# Nanobody variants against a LytTR family transcriptional regulator

The binder covers a surface made mostly of β-strands, where aromatic and aliphatic side chains lie among glutamines and charged residues. This surface belongs to a LytTR family transcriptional regulator from Fibrella rubiginis, and the binder is a 113-residue nanobody. All structures and effects here are computed, not measured, and come from comparing predicted interfaces.

Target sequence: MPKQGQQQLAVSELVYLRSEGNYTWLFWTNGQQTLLPRTLKYVEAKLPANAFVRLHRHHTVNSSHVVGVCQKVTGLVVRLSNGQSLVVARRRRSQILKQFQSLYERLENRP

Starting nanobody: DVQLVESGGGLVQPGGSLRLSCAASESTSIIYAMAWYRQGPGEQRELVAVIQIDGSTIYADSVKGRFTISRDNAKNMVYLLMSNLRPEDTAVYYCNRSRTDPWGQGTQVTVSS

Predicted complex (target, then binder):
């Protein structure tokens, strides 16, 4: 894994990935962002099995950093530990809801 | 929110040079990779160059050897030196942190004889 600042970061500190053409942006817990000259598919293949989940053609998230899932007018949204919210592709909504069922925030169940 | 202001664009002949500047509104403790993107007429916005936290750089193949990205963290400035410009470099140029920030207005570069 690439170094961030003056220290190498572990995969557990990786919050999510975003594709950029043939490149992949990595987003870390300390707020840093790095770019790898590799496709999202390539980078995903190097990550621990079942630790990351694809939300969308451009976004893959670390499951341990998902802190909420909620239905919004614009679609299903995953909320991450770094404060980011990412939209889930329509084709992946059922999978994401099943995987993160305990984190699903139904509006009628909130004060 | 970080506001980004691009400048330095203009009309230039093929083979010419320009230096673009990107000023960020937040001056303290931001340690991010910074990028230049461009959007030509009818095209999607594409990555042009990145300068990473450790100072290493990545360039799109179409600009390698012609463009140089640099930054001055003390001034919160990012630069793009463009040399040997070609008509296909014509675009609105934007800076951003990996598409994370609101886009600025950009700066138009037009390469035409």
């Amino acid at each position: 894994m690439p170094k961030q600042g003056q220290q190498q970061l572990a995969v557990s500190e990786l919050v999510y990935l975003r594709s950029e053409g043939n490149y992949t942006w990595l987003f870390w817990t300390n707020g840093q962002q790095t770019l790898l000259p590799r496709t999202l598919k390539y980078v995903e293949a190097k990550l621990p099995a079942n630790a990351f989940v694809r939300l969308h053609r451009h976004h893959t998230v670390n499951s341990s950093h998902v802190v909420g899932v909620c239905q919004k007018v614009t679609g299903l949204v995953v909320r991450l530990s770094n404060g980011q919210s990412l939209v889930v592709a329509r084709r992946r909504r059922s999978q994401i809801l099943k995987q993160f069922q305990s984190l699903y925030e139904r509006l009628e169940n909130r004060p | 929110d970080v506001q980004l202001v691009e400048s330095g664009g203009g009309l230039v002949q093929p083979g010419g040079s320009l230096r673009l500047s990107c000023a960020a509104s937040e001056s303290t403790s931001i340690i991010y990779a910074m990028a230049w993107y461009r959007q030509g007429p009818g095209e999607q916005r594409e990555l042009v160059a990145v300068i990473q936290i450790d100072g290493s750089t990545i360039y799109a193949d179409s600009v390698k050897g012609r463009f140089t990205i640099s930054r001055d963290n003390a001034k919160n400035m990012v630069y793009l030196l463009m040399s040997n410009l070609r008509p296909e470099d014509t675009a609105v140029y934007y800076c951003n942190r990996s598409r994370t920030d609101p886009w600025g207005q950009g700066t138009q570069v037009t390469v035409s004889s």

Residues are numbered sequentially along each chain, not by an antibody scheme. At the start, the binder's CDR1 and CDR2 rest on target Tyr23, Trp25, Gln32, Gln33 and Leu35. CDR3 reaches target Arg18, Glu20, Trp25 and Gln33, while framework Tyr37 and Leu47 also meet Glu20. Each variant is made from and compared with the reference, the best design up to that point.

## 1. Q52N + R99Y

Q52N + R99Y is predicted to bind more weakly than the starting design, and the complex cannot be placed with confidence. In the reference, CDR2 Gln52 packs against target Leu35 and hydrogen-bonds to its backbone, while CDR3 Arg99 forms a salt bridge with target Glu20. Asparagine has a shorter reach and tyrosine lacks the charge, so either mutation could be responsible.

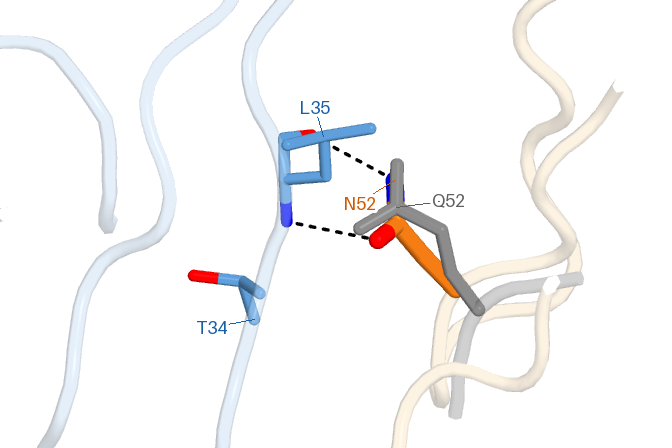
Q52N near target Thr34 and Leu35, with the old side chain in gray, the new one in orange and target residues in blue. The close-ups each come from a single predicted structure, whose polar contacts are dashed; the description keeps to bonds found in a majority of the models.

## 2. V50P

The predicted effect of V50P is negative. Binder Val50, in CDR2, lies against target Trp25 and Leu35, whereas the variant has no reliable pose. Proline is also nonpolar, but it lacks a backbone NH and may distort the strand that presents this contact.

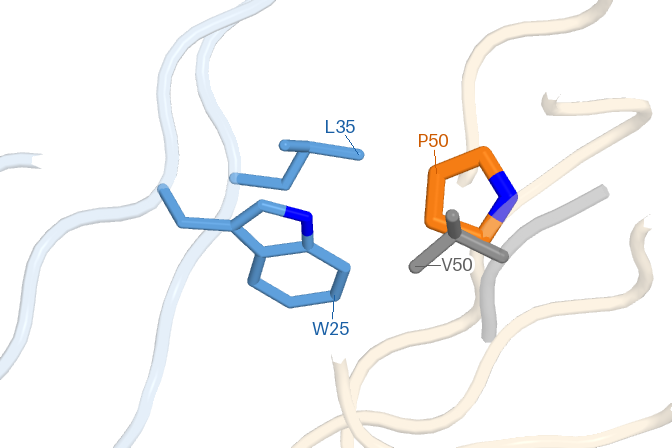
V50P beside target Trp25 and Leu35.

## 3. A33L + R99S + T100G

A33L + R99S + T100G is computed to be unfavorable and leaves the binding mode uncertain. It enlarges CDR1 Ala33, which sits on target Trp25, and removes the side chains that form a salt bridge with target Glu20 (Arg99) and a hydrogen bond with target Gln33 (Thr100). Crowding and lost polar contacts cannot be told apart here.

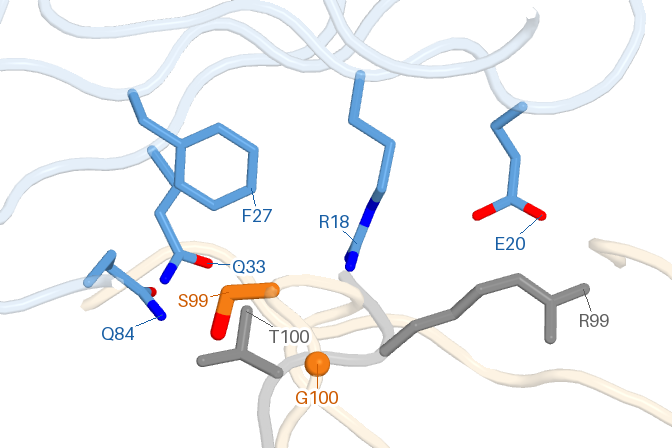
R99S + T100G, overlaid on the reference pose, with target Arg18, Glu20, Phe27 and Gln33.

## 4. S98L

With S98L, predicted binding is weaker and no dependable pose emerges. CDR3 Ser98 touches target Trp25 and hydrogen-bonds to target Gln33 and, through its own backbone, to target Arg18. Leucine has no hydroxyl and is probably too large for this closely surrounded position.

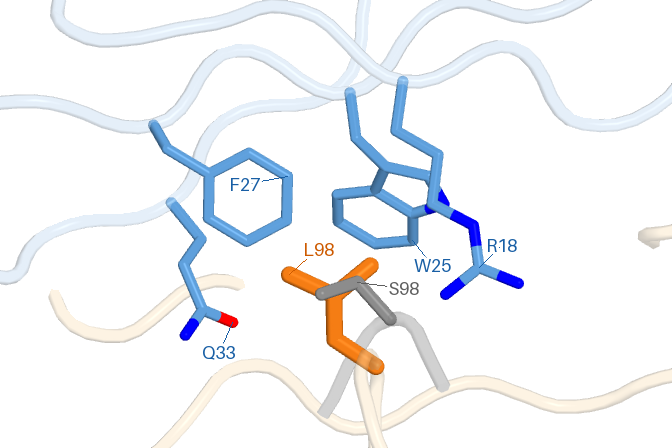
S98L among target Arg18, Trp25, Phe27 and Gln33.

## 5. I58Y

I58Y has a negative predicted effect. In CDR2, Ile58 makes nonpolar contact with target Tyr23 and Leu35. A long, flat tyrosine may fit this patch less well than a compact branched chain, although the variant's pose is too uncertain to show how.

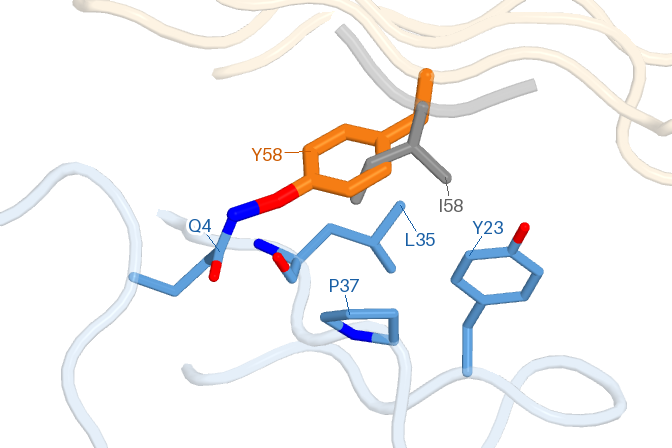
I58Y with target Tyr23, Leu35 and Pro37.

## 6. Y59W + R97N

Predicted binding is weaker for Y59W + R97N, which yields no well-defined complex. CDR2 Tyr59 hydrogen-bonds to target Tyr23 through its backbone, which tryptophan could in principle also do, and CDR3 Arg97 only grazes target Gln33. These contacts do not explain the result.

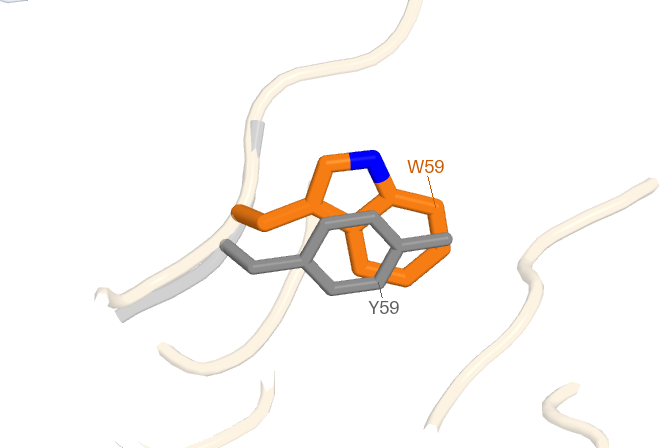
Y59W, with no target residue near enough to be drawn.

## 7. S29L + R99S + T100G

S29L + R99S + T100G is predicted to bind more weakly, without a settled pose. CDR1 Ser29 has no persistent target contact, while binder Arg99 and Thr100 engage target Glu20 and Gln33. The CDR3 pair is shared with variant 3, which casts suspicion on that combination without singling out either mutation.

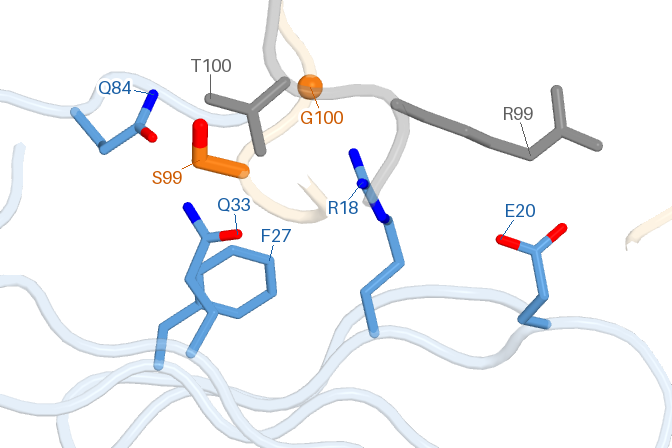
R99S + T100G, superimposed on the reference pose, near target Arg18, Glu20, Phe27 and Gln33.

## 8. R99P

R99P is computed to be unfavorable, and its placement on the target is unresolved. Proline cannot reproduce the salt bridge from binder Arg99 to target Glu20 and supplies no polar group in its place. It also restricts the CDR3 backbone, so charge need not be the cause.

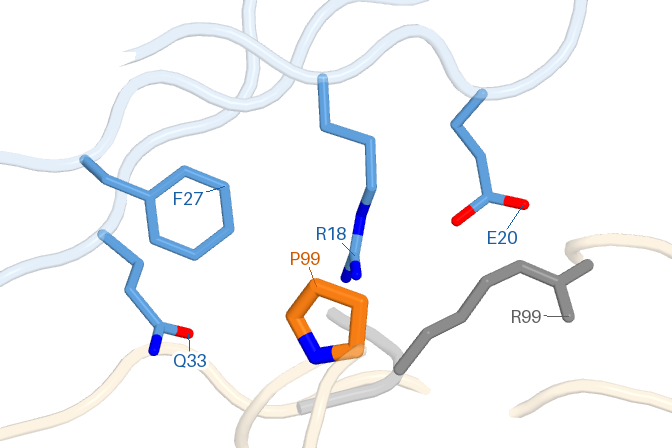
R99P, laid onto the reference pose, with target Arg18, Glu20, Phe27 and Gln33.

## 9. R99K

For R99K, the predicted effect is negative and the pose unreliable. Lysine keeps the positive charge that pairs with target Glu20, but lacks the flat guanidinium group of binder Arg99. In this reference, charge alone appears insufficient to preserve the arrangement.

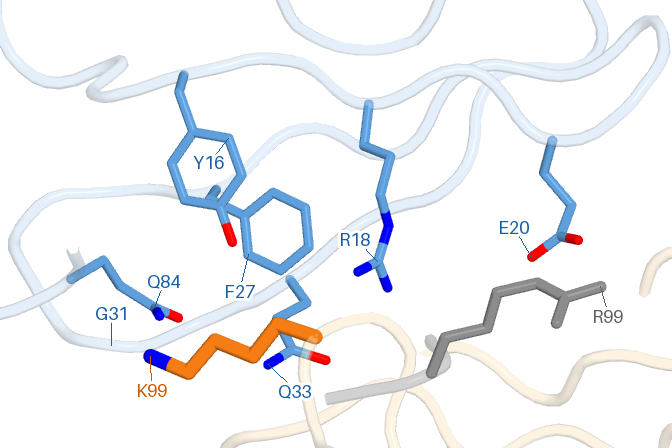
R99K, overlaid on the reference pose, with target Tyr16, Arg18, Glu20, Phe27 and Gln33.

## 10. Y59G + T100Q

Y59G + T100Q is predicted to bind more tightly and becomes the reference. Binder Gln100 packs against target Phe27, replacing the hydrogen bond from Thr100 to target Gln33. Gly59 loses the backbone hydrogen bond to target Tyr23 and only brushes that residue. Elsewhere, binder Ala33 gains packing and a backbone hydrogen bond with target Gln33, while binder Gln52 stops packing on target Leu35. Glutamine's longer reach toward an aromatic ring plausibly helps, but neither mutation is tested alone.

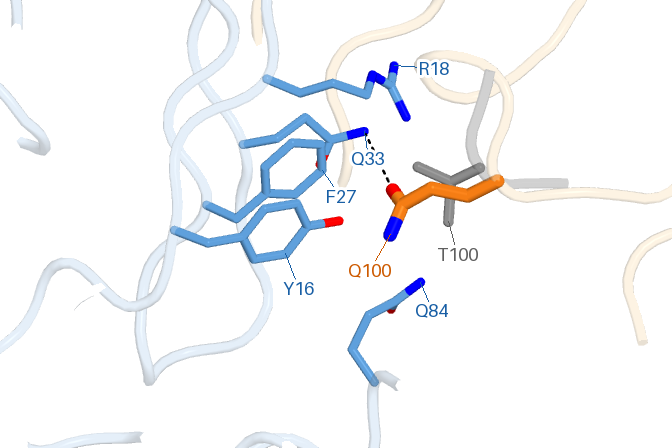
T100Q with target Tyr16, Arg18, Phe27 and Gln33.

## 11. A35V + Q52K

The predicted effect of A35V + Q52K is strongly negative, with no credible pose. CDR1 Ala35 lies just within reach of target Trp25, where a branched valine may be crowded. Lysine at binder position 52 replaces the neutral amide that hydrogen-bonds to the backbone of target Leu35. Either could account for the loss.

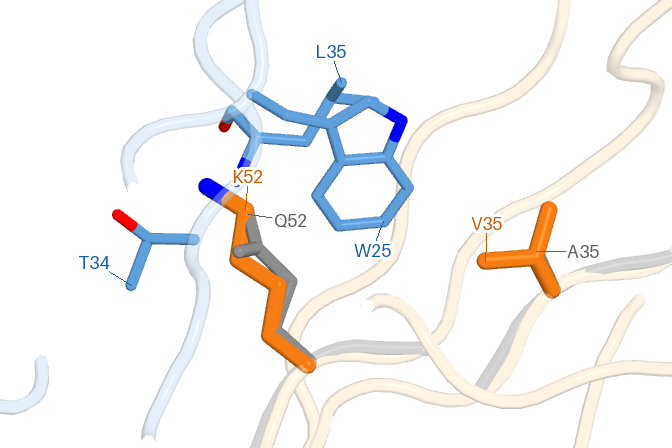
A35V + Q52K, laid onto the reference pose, beside target Trp25, Thr34 and Leu35.

## 12. I30S + S98G + R99S

I30S + S98G + R99S is computed to be favorable and is carried forward. In CDR1, Ser30 makes a backbone hydrogen bond to target Gln32, where Ile30 had no lasting contact. Binder Tyr32 gains packing and a backbone hydrogen bond with the same glutamine, plus a hydrogen bond to target Asn30. Binder Ala33 loses its contacts with target Gln33, and binder Ile53 leaves target Gln32.

In CDR3, Gly98 no longer packs on target Trp25, but its backbone hydrogen-bonds to target Arg18 and Gln33. Ser99 only skims those two residues. It gives up the salt bridge to target Glu20, but also removes a positive charge that in the reference sits close to target Arg18, which may offset the loss. Credit cannot be divided among the mutations, but the salt bridge is evidently dispensable in this background.

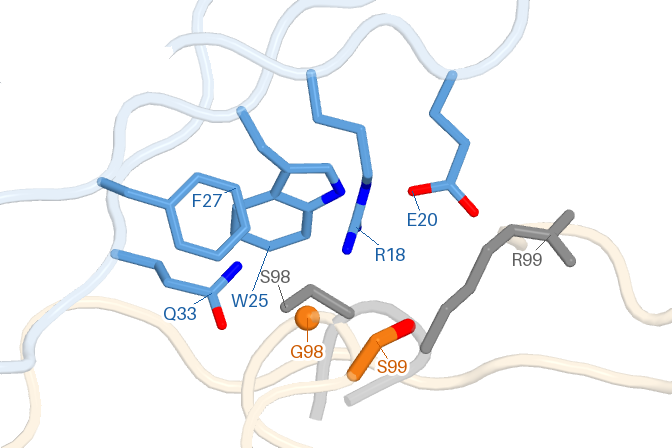
S98G + R99S with target Arg18, Glu20, Trp25, Phe27 and Gln33.

## 13. A33F

A33F weakens predicted binding. Binder Phe33 keeps alanine's contact with target Trp25 and extends to target Leu35, but binder Val50 loses its packing on both. The ring appears to displace a well-fitted neighbor rather than fill empty space.

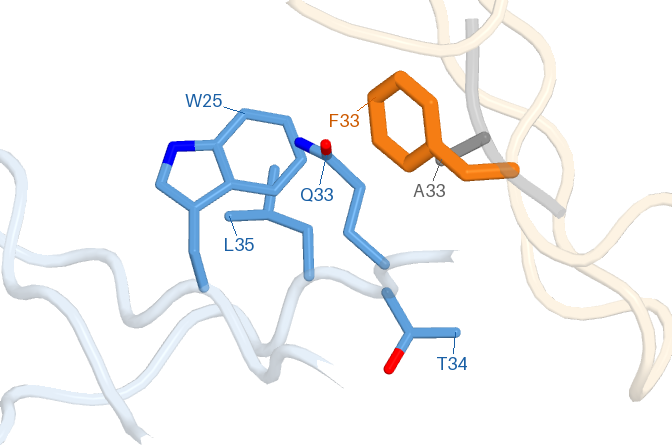
A33F among target Trp25, Gln33, Thr34 and Leu35.

## 14. G98D

G98D is predicted to bind much more weakly, and the complex becomes ill-defined. Binder Gly98 approaches closely enough for backbone hydrogen bonds with target Arg18 and Gln33. Although aspartate could in principle pair with the arginine, a charged side chain probably cannot be accommodated so near target Trp25.

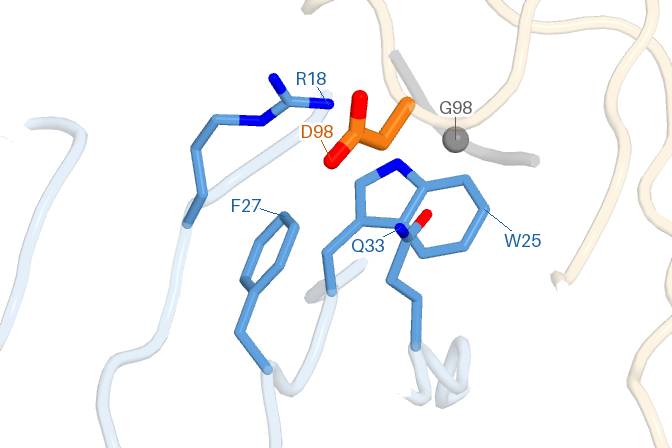
G98D with target Arg18, Trp25, Phe27 and Gln33.

## 15. D101P

With D101P, predicted binding is much stronger, and the variant becomes the reference. Neither Asp101 nor Pro101, in CDR3, makes sustained contact with the target. The gain appears at binder Ser99, which now packs on target Trp25 and hydrogen-bonds to target Gln33 through both backbone and side chain. Proline may hold the loop in a shape that suits this surface, though removal of the negative charge could also contribute.

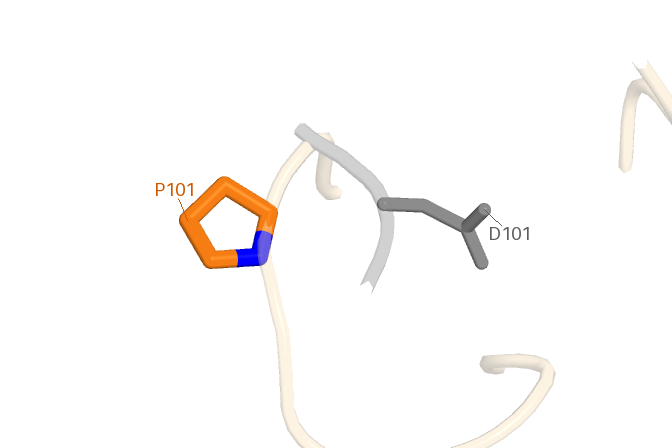
D101P, with no target residue close enough to appear.

## 16. A33W

A33W is computed to be strongly unfavorable and gives no trustworthy pose. Binder Ala33 meets target Trp25 with only a methyl group. Consistent with A33F, there seems to be too little room here for an aromatic ring.

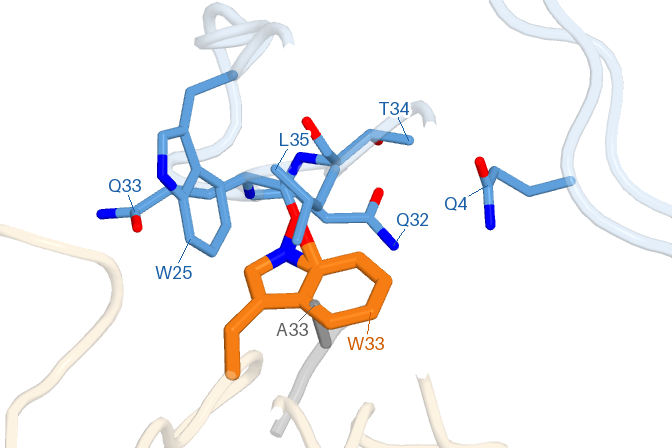
A33W with target Trp25, Gln32, Gln33, Thr34 and Leu35.

## 17. G98S + Q100I

Predicted binding is much weaker with G98S + Q100I. Binder Gly98 by now only grazes target Trp25 and Gln33, whereas Ser98 packs on both and on target Phe27. Ile100 retains glutamine's contact with Phe27. However, binder Ser99 loses its packing on Trp25 and its hydrogen bonds to Gln33. The added side chain at position 98 may displace Ser99, but a contribution from isoleucine cannot be excluded.

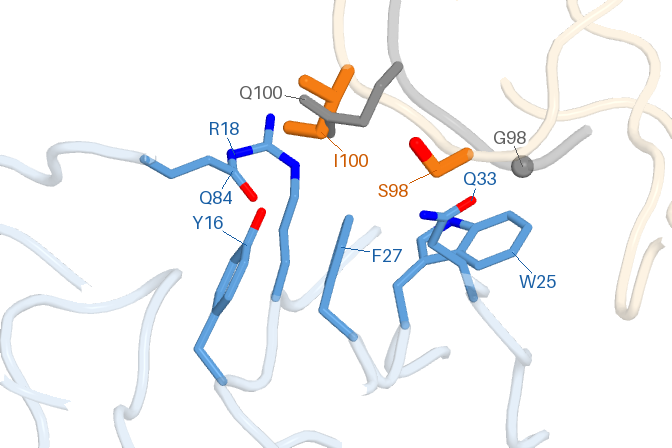
G98S + Q100I with target Arg18, Trp25, Phe27 and Gln33.

## Final design and preferences of the target

The best design overall is variant 15, which carries I30S + Y59G + S98G + R99S + T100Q + D101P. It has a confidently modelled interface and is predicted to bind much more tightly than the starting nanobody.

Final sequence: DVQLVESGGGLVQPGGSLRLSCAASESTSSIYAMAWYRQGPGEQRELVAVIQIDGSTIGADSVKGRFTISRDNAKNMVYLLMSNLRPEDTAVYYCNRGSQPPWGQGTQVTVSS

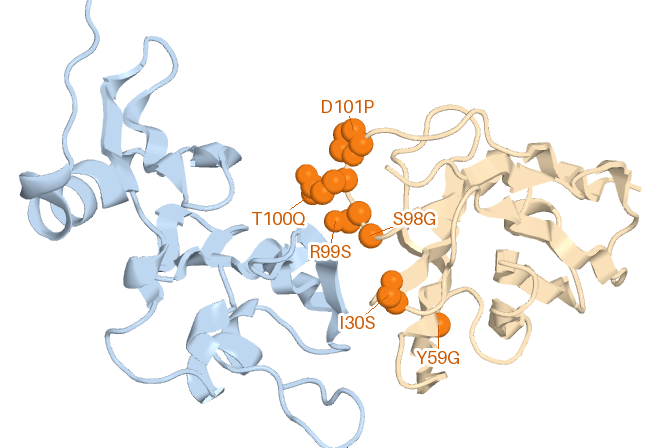
The final complex, with the target in pale blue, the binder in pale orange and side chains that differ from the start as orange spheres.

The predictions favor compact side chains around target Trp25, which is contacted by binder Ala33, Ala35, Tyr37, Val50 and Ser99. Branched aliphatic residues suit the adjoining patch, with binder Val50 and Ile58 on target Leu35 and Ile58 also on target Tyr23 and Pro37.

Neutral polar groups surround this core. Binder Gln52 hydrogen-bonds to the backbone of target Leu35, and binder Tyr37 to target Glu20 and Trp25. The backbones of binder Ser30 and Tyr32 engage target Gln32, while the Tyr32 side chain lies against target Gln4, Trp28, Asn30 and Thr34. In CDR3, the favored combination is glycine at 98, serine at 99 bonded to target Gln33, glutamine at 100 against target Phe27, and proline at 101, which appears to act indirectly.

The predictions argue against aromatic rings at binder position 33, proline at 50, tyrosine at 58, and bulky or acidic residues at 98. Both variants that replace Gln52 also fare worse, though each carries a second mutation. Overall, the modelled interface favors close fit and a well-positioned CDR3 over larger side chains, and does not require a salt bridge to target Glu20.